# Reshaping an antibody interface with the protease Prp

The starting design was an antibody Fv modelled against a helix, a loop and a strand of Prp, the ribosomal processing cysteine protease of Furfurilactobacillus. Every structure and effect on binding here came from a prediction model's assessment of the interface, and none was measured.

Target: MIKVDISRNAKRQPVRFVMTGHAGAGDYGEDIVCAAASVLAITTVNALDEIAGVHPTISSDDDNGGFLEVVINDRNQAAETILATFILGMTQVAQKYTQFVTISDGHIN

Starting design: VH: QVQLQQSGPELVRPGVSVKISCKGSGYIFEGQGIHWVKQSHAESLEWIGVIYSYSGEGNYNQKFKDKATMTVDISSSTAYLELARLTSEDSAIYYCARKNSLIGVLAYWGQGTLVTVSS VL: DIVMTQTPKFLLVSAGDKVTITCKASQSVGKQVTWYQQKPGQSPKLLIYYASNRLAGVPDRFTGSGYGTDFTFTISTVQAEDLAVYFCQQDFQRPLTFGGGTKVEIK

Folding the sequences together gives this model.
């Protein structure tokens, strides 16, 4: 099970996302879901830097069951659009693959 | 195969400027920022900044803001570092580098450009 | 700026010895520490990212660990080809900063 947790500020802007777990090694359907979630996350982190010019704080641990934390410290309009696109894409993945991905949105941090 | 090819060594007099280049190949250059790093001696690496190919904007280490100017030419897949009003303290090897997109850390480095400022 | 204090500055070892290099950050950098190898006349080469993740193709004898401010890089059984300067680097906060380097020489 991949768990995606979105944290927002008082203005409801995304300020942090955490991804934990994995869909499961060896299962074809679970591998596709893991790949889709991973590409969305990696592309979002890269776009925040390369396109929006903001430098998120990143923590990752591949050795302990998969862990990624991204904290958005600086904001601009491009970063907001990229993050909205990420949440849109991840919501679609979670809706299609409800047995493998869950998303929690609305934690105030 | 990702490669960053830098311009050759520069031997220059104090007070002039130098502009060094970093040409990217083996990848789609647009959307990949180029970082610049100064090595004054074997044990001294300093991050100068990053030039973003998408926006053309730079993010500079404040220490180098009045010394360095980074630019990019997407049509030639080339990033540039210009160093102004050179002194002996600017004598160093200058590297360009870019991130590995999958892990988000600097992984691809140019061969370095030696700049020597002689009095 | 975050200062990365790297020790020792120099190691003279025999092939087969264990090498341990430490890096201390002036404030917490989480796991955002990278380790580079720079052989004579070459560019830096990435070995370890996010404190402990070995880049594909990097031999198992190279390991990293740590969290927060204290980071360790180890070569379990050093080989002649490991003659290099090793650097830690933080990417938690800009400007990116490097440790002062550790020169490893093999007898």
């Amino acid at each position: 099970m991949i768990k995606v947790d979105i944290s927002r500020n008082a203005k409801r802007q995304p300020v942090r996302f955490v991804m934990t777990g994995h869909a499961g090694a060896g299962d074809y359907g679970e591998d596709i879901v893991c790949a889709a979630a991973s590409v969305l996350a990696i592309t979002t982190v890269n776009a925040l830097d390369e396109i929006a010019g903001v430098h998120p704080t990143i923590s990752s641990d591949d050795d302990n069951g998969g862990f990624l934390e991204v904290v958005i410290n600086d904001r601009n309009q491009a970063a907001e659009t990229i993050l909205a696109t990420f949440i849109l894409g991840m919501t679609q993945v979670a809706q299609k693959y409800t047995q493998f991905v869950t998303i929690s949105d609305g934690h105030i941090n | 195969q990702v490669q960053l090819q830098q311009s050759g060594p520069e031997l220059v007099r104090p007070g002039v400027s130098v502009k060094i280049s970093c040409k990217g190949s083996g990848y789609i250059f647009e959307g990949q920022g180029i970082h610049w790093v100064k090595q004054s001696h074997a044990e001294s690496l300093e991050w100068i900044g990053v030039i973003y190919s998408y926006s053309g904007e730079g993010n500079y280490n404040q220490k180098f803001k009045d010394k360095a100017t980074m630019t990019v030419d997407i049509s030639s897949s080339t990033a540039y570092l210009e160093l102004a009003r050179l002194t002996s303290e600017d004598s160093a090897i200058y590297y360009c580098a870019r991130k590995n997109s999958l892990i988000g850390v600097l992984a691809y480095w140019g061969q370095g450009t030696l700049v020597t400022v002689s009095s | 700026d975050i200062v990365m204090t790297q020790t020792p500055k120099f190691l003279l070892v025999s092939a087969g010895d264990k090498v341990t290099i430490t890096c201390k950050a002036s404030q917490s950098v989480g796991k955002q520490v990278t380790w580079y190898q720079q052989k004579p006349g070459q560019s830096p080469k990435l070995l370890i990212y996010y404190a402990s993740n070995r880049l594909a193709g990097v031999p198992d004898r190279f390991t990293g660990s740590g969290y927060g401010t204290d980071f360790t890089f180890t070569i379990s059984t050093v080989q002649a080809e490991d003659l290099a300067v090793y650097f830690c680097q933080q990417d938690f906060q800009r400007p990116l900063t490097f440790g002062g380097g550790t020169k490893v020489e093999i007898k």

Numbering is sequential along each chain, with no antibody scheme. Antibody residues carry VH or VL, and unprefixed residues belong to Prp.

On the helix, D49 formed salt bridges with VH K99 and VL R94 and a hydrogen bond with VH Y52. VH G33 and VH S101 made backbone hydrogen bonds to E50 and N46, respectively, and VH Y54 rested on I51. VL D91 and VL R94 held H55 in the loop, while VL F92 and VL Q32 met T57 and I58 on the strand. Each variant was compared with the parent sequence, the best design up to that point.

## 1. VH Y52F/Y54F

Two CDR-H2 tyrosines lost their hydroxyls. VH Y52 had lain across D49, E50 and G53, and VH Y54 against I51. The modelled interface deteriorated, and no reliable pose emerged. Losing the hydrogen bond to D49 may have mattered in this background.

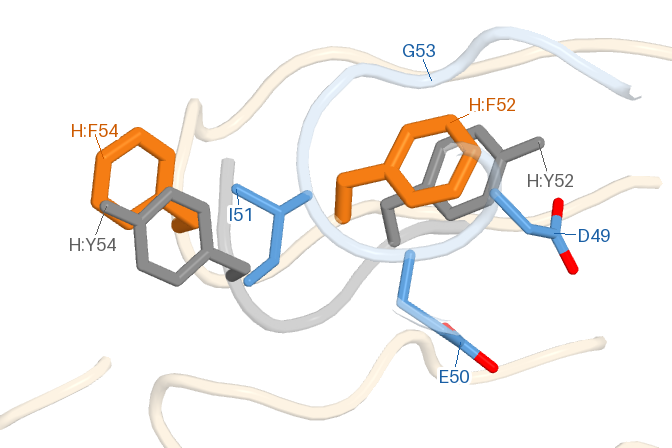
VH Y52F/Y54F beside D49, E50, I51 and G53, with old side chains gray, new ones orange and target residues blue. Dashes in these pictures mark polar contacts in a single prediction; the discussion ignores those that don't recur across predictions.

## 2. VH K99S/S101G and VL S52M

In CDR-H3, VH K99 had paired with D49 and VH S101 had bonded to N46, while VL S52 had no regular partner. The variant was expected to be a weaker binder. Its placement was uncertain, but the missing positive charge was a plausible cause.

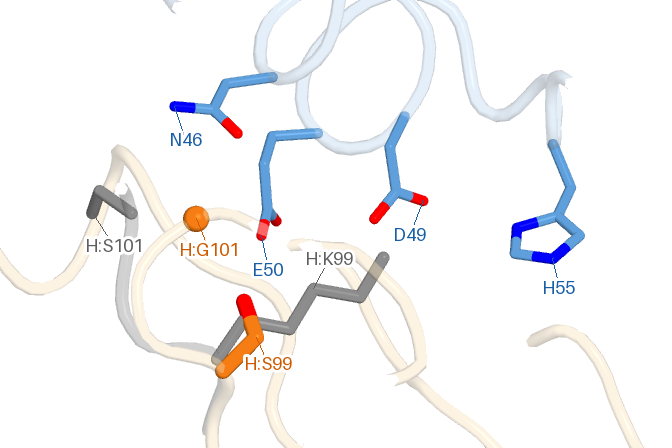
VH K99S/S101G laid onto the parent pose, near N46, D49, E50 and H55.

## 3. VH G31L/Y52R

Leucine replaced a CDR-H1 glycine that grazed E50, and arginine replaced the tyrosine over D49. Predicted affinity hardly moved, so the parent sequence stayed. VH R52 formed a salt bridge with D49 and bonded to its backbone, and VL K31 paired with D63. These gains may have offset lost aromatic packing.

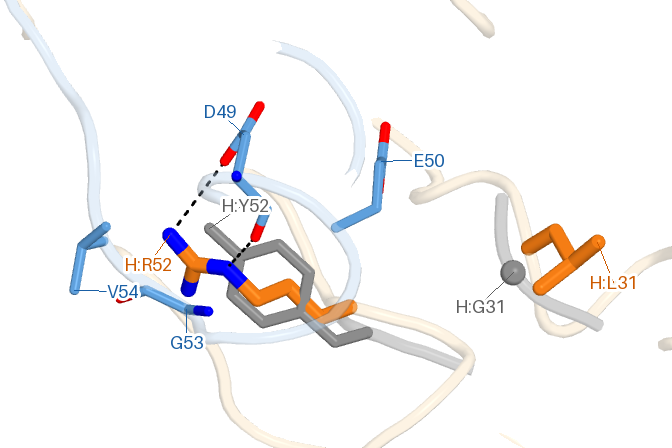
VH G31L/Y52R with D49, E50, G53 and V54.

## 4. VH G33L/Y54H and VL R94K

These substitutions altered the glycine bonded to E50, the tyrosine on I51 and the arginine spanning D49 and H55. The modelled interaction got weaker. Without a dependable pose, crowding at VH 33 and lysine's shorter reach remained only possible explanations.

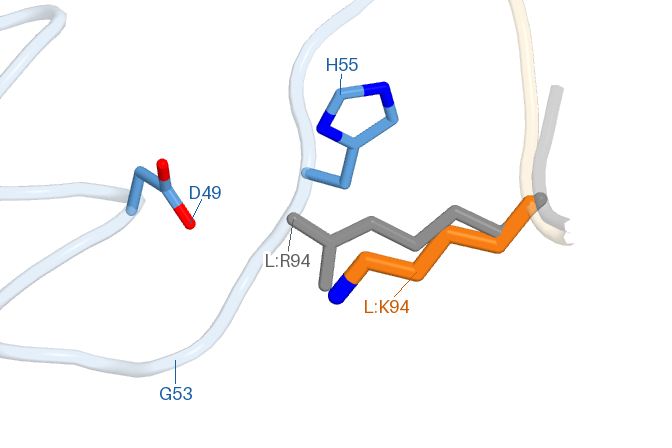
VL R94K laid onto the parent pose, near D49, G53 and H55.

## 5. VH G31L/Q32H/S101L

VH G31 and VH Q32 had only brushed E50, and VH S101 had bonded to N46. The modelled interface improved, and this variant became the parent sequence. VH L101 kept the backbone bond and added packing against N46 and E50. The two CDR-H1 residues stayed peripheral, and VL Q32 lost its hold on I58. The added packing may have helped, though no substitution was isolated.

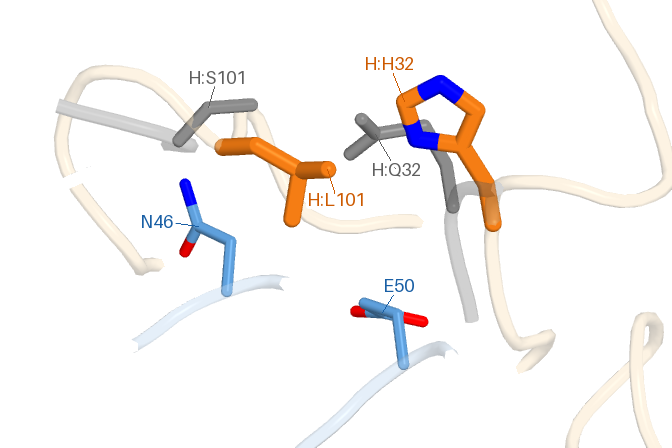
VH Q32H/S101L with N46 and E50.

## 6. VH Y52S/K99N

VH Y52, now hydrogen-bonded to both D49 and H55, and VH K99, paired with D49, gave way to small neutral residues. This was expected to reduce affinity sharply. No trustworthy pose resulted, probably because D49 lost two partners at once.

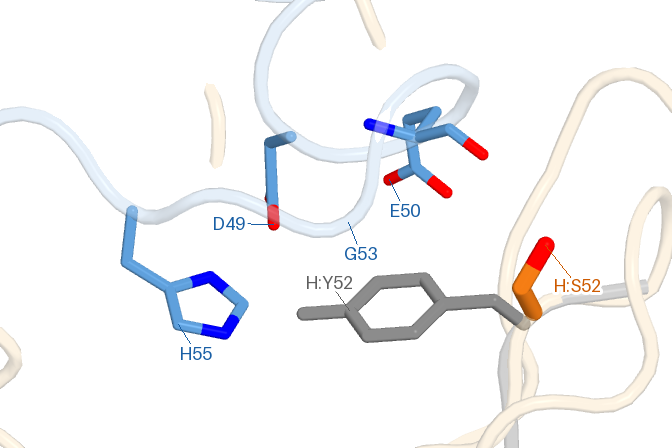
VH Y52S laid onto the parent pose, near D49, E50, G53 and H55.

## 7. VH Y52H/Y54F

Histidine replaced the tyrosine covering D49, E50, G53 and H55, and phenylalanine the one on I51. The modelled interaction got weaker, with no clear placement. The smaller, more polar ring at VH 52 may have covered that patch poorly.

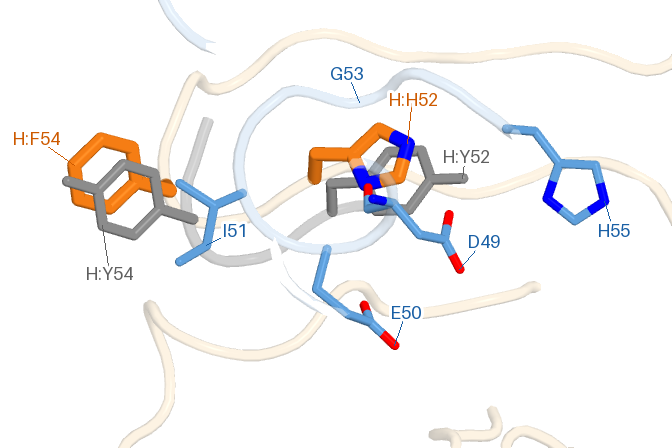
VH Y52H/Y54F with D49, E50, I51, G53 and H55.

## 8. VH G104R

A CDR-H3 glycine with no consistent target contact became arginine. The substitution was expected to enhance affinity and was carried forward. VH R104 lay against V45, N46 and I58, spanning helix and strand. No salt bridge appeared, so the benefit probably came from packing by the long side chain.

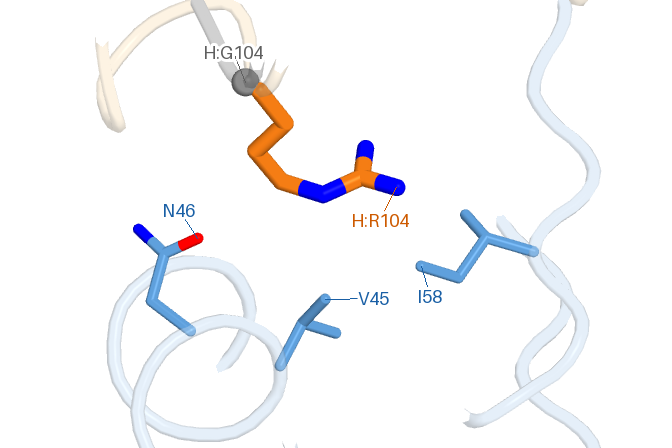
VH G104R with V45, N46 and I58.

## 9. VH L101R

Arginine replaced the leucine lying against N46 and E50. The modelled interface deteriorated. The backbone bond to N46 survived, but the packing vanished, no salt bridge to E50 formed, and VH Y52 lost contacts with D49 and H55. A long, charged residue here apparently unsettled the neighbouring interface.

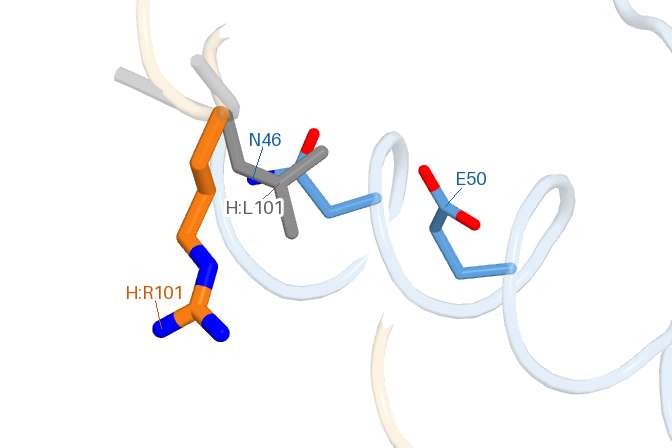
VH L101R with N46 and E50.

## 10. VH Y54R and VL R94S

VH Y54 had covered I51, while VL R94 had engaged both D49 and H55. A weaker binder was predicted. VH R54 only skimmed I51, VL S94 made no lasting contact, and the bond from VH Y52 to D49 disappeared. Losing either the salt bridge or the hydrophobic cover could have been responsible.

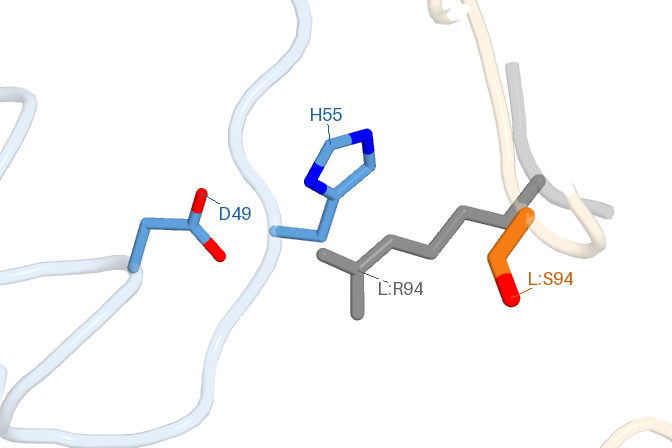
VL R94S with D49 and H55.

## 11. VH G33Q and VL Q32I

VH G33 had bonded to E50 through its backbone, and VL Q32 had lightly touched I58 and S59. The modelled interaction got much weaker. VH Q33 gained a hydrogen bond to D49 and packing on E50, but VH Y52 lost both of those contacts and its bond to H55. VL I32 remained marginal. The new glutamine may have competed with the tyrosine for space.

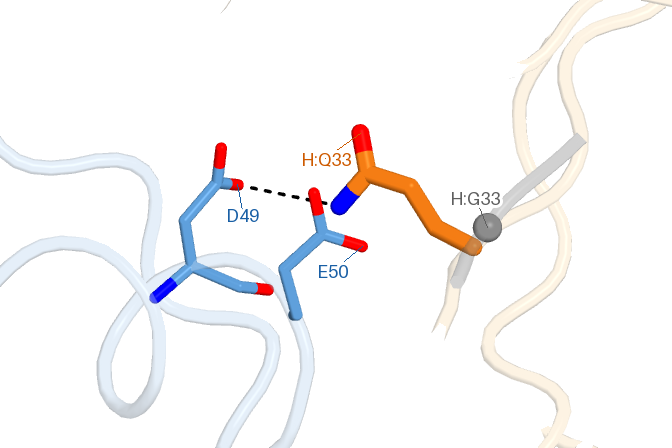
VH G33Q with D49 and E50.

## 12. VH Y54F/N59S

These CDR-H2 residues had rested on I51 and H55, respectively. The modelled interface was essentially unchanged, and the parent sequence stood. VH F54 still covered I51, while VH S59 let go of H55. Neither the hydroxyl nor the asparagine contact seemed essential.

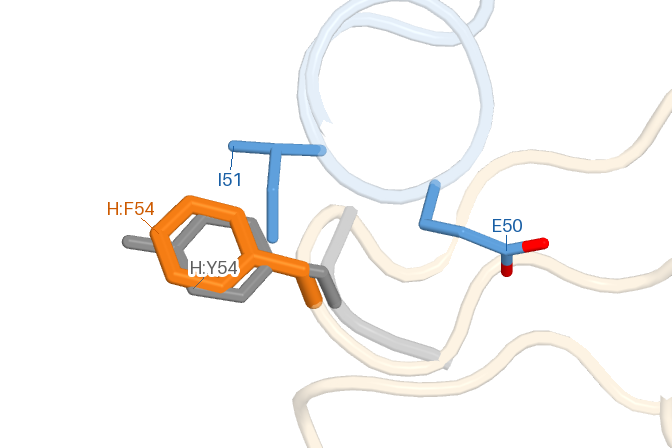
VH Y54F with E50 and I51.

## 13. VL G30L

Leucine replaced a CDR-L1 glycine that had no stable contact with Prp. Expected affinity stayed level, and the substitution was not kept. VL L30 reached S59, but a small polar residue at the rim probably offered little hydrophobic surface to bury.

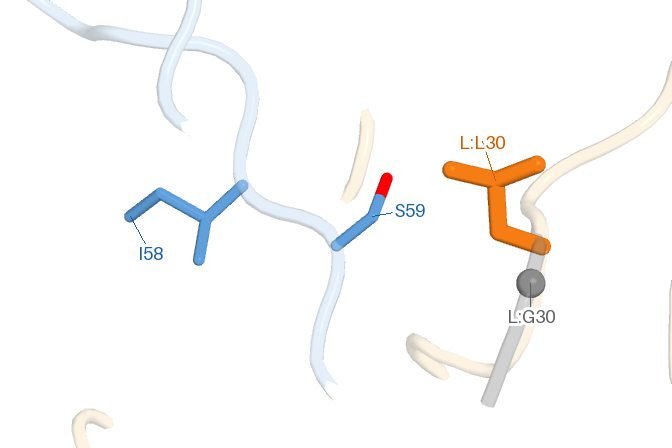
VL G30L with I58 and S59.

## 14. VH Y52F and VL L96F

VH Y52 had hydrogen-bonded to D49 and H55, whereas VL L96 in CDR-L3 had no persistent contact. The modelled interaction got stronger, giving a new parent sequence. VH F52 gave up those bonds but still covered D49, E50 and G53, and VL F96 settled against H55. VL D91 and VL F92 made backbone bonds to H55, and VL R94 switched its hydrogen bond from H55 to the G53 backbone. CDR-L3 seemed to take over H55, which could explain why losing the hydroxyl was tolerated here, unlike in variant 1.

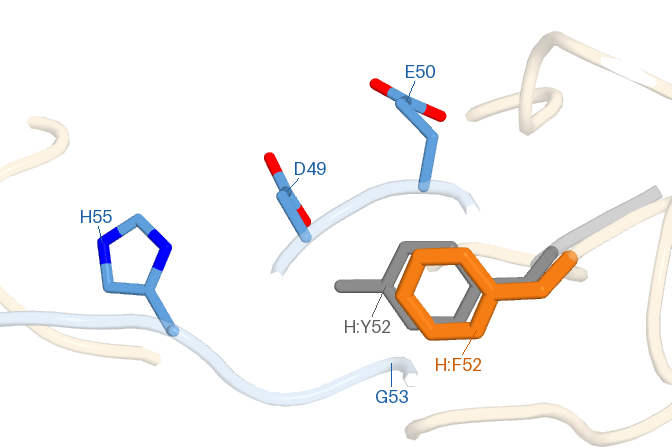
VH Y52F with D49, E50, G53 and H55.

## 15. VH L102D and VL Q93S

VH L102 had no regular contact with the target, and VL Q93 only grazed H55. The pair was expected to enhance affinity and entered the parent sequence. Neither replacement engaged Prp any further, so the contacts did not explain the gain.

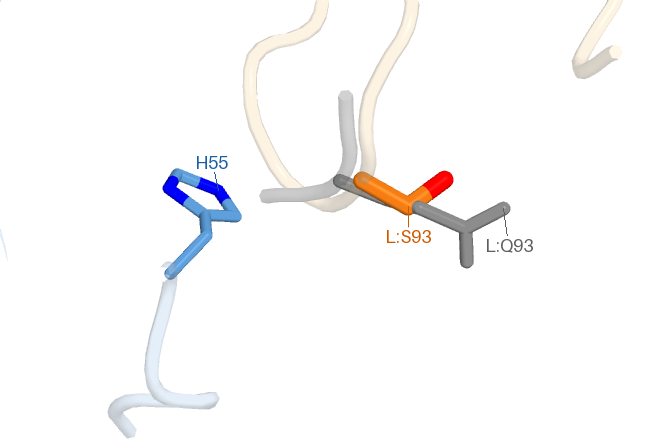
VL Q93S with H55.

## 16. VL Q32S/L55H

VL Q32 had brushed I58, and VL L55 in CDR-L2 had no consistent partner. The modelled interaction held steady, and neither substitution was retained. Both new residues were as peripheral as the old, which likely accounted for the result.

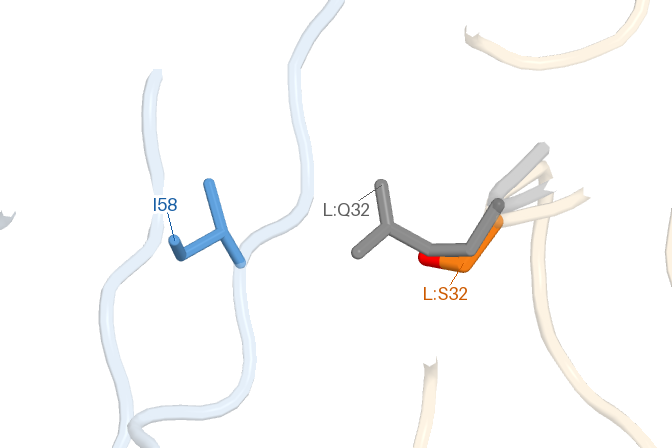
VL Q32S with I58.

## 17. VH H32R/L101G

VH H32 had skimmed E50, while VH L101 had lain against N46 and E50. The variant was expected to bind about as well as the parent sequence, which was kept. VH R32 lightly touched both target residues, and VH G101 preserved only the backbone bond to N46. The leucine's packing therefore seemed dispensable, unless the arginine compensated.

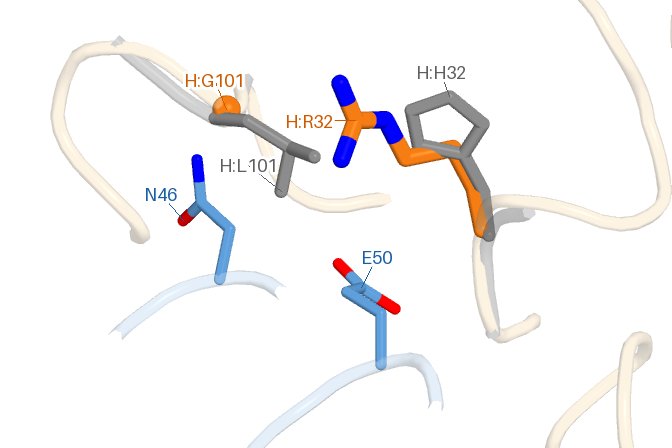
VH H32R/L101G with N46 and E50.

## What Prp wants from a binder

The best design was variant 15, carrying VH G31L/Q32H/Y52F/S101L/L102D/G104R and VL Q93S/L96F. It was expected to be a much stronger binder than the starting design, although its interface was predicted with only moderate confidence.

Final design: VH: QVQLQQSGPELVRPGVSVKISCKGSGYIFELHGIHWVKQSHAESLEWIGVIFSYSGEGNYNQKFKDKATMTVDISSSTAYLELARLTSEDSAIYYCARKNLDIRVLAYWGQGTLVTVSS VL: DIVMTQTPKFLLVSAGDKVTITCKASQSVGKQVTWYQQKPGQSPKLLIYYASNRLAGVPDRFTGSGYGTDFTFTISTVQAEDLAVYFCQQDFSRPFTFGGGTKVEIK

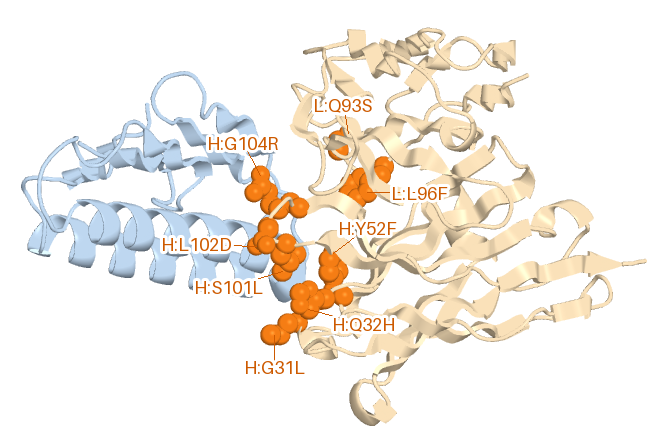
The final complex, with Prp pale blue, the antibody pale orange and side chains that differ from the start as orange spheres.

The predictions favored two positive charges at D49, from VH K99 and VL R94, surrounded by packing. Aromatic rings suited VH 52 over E50 and G53, VH 54 on I51, VL 92 on T57 and VL 96 on H55, although arginine was tolerated at VH 52. Arginine at VH 104, reaching V45 and I58, gave the only gain traced to a single substitution. Backbone bonds from VH 33 to E50, VH 101 to N46, and VL 91 and VL 92 to H55 completed the site.

The predictions disfavored arginine at VH 101. They also went against variants that removed a salt bridge to D49, enlarged VH G33, or put serine or histidine at VH 52, though those changes always came with other substitutions.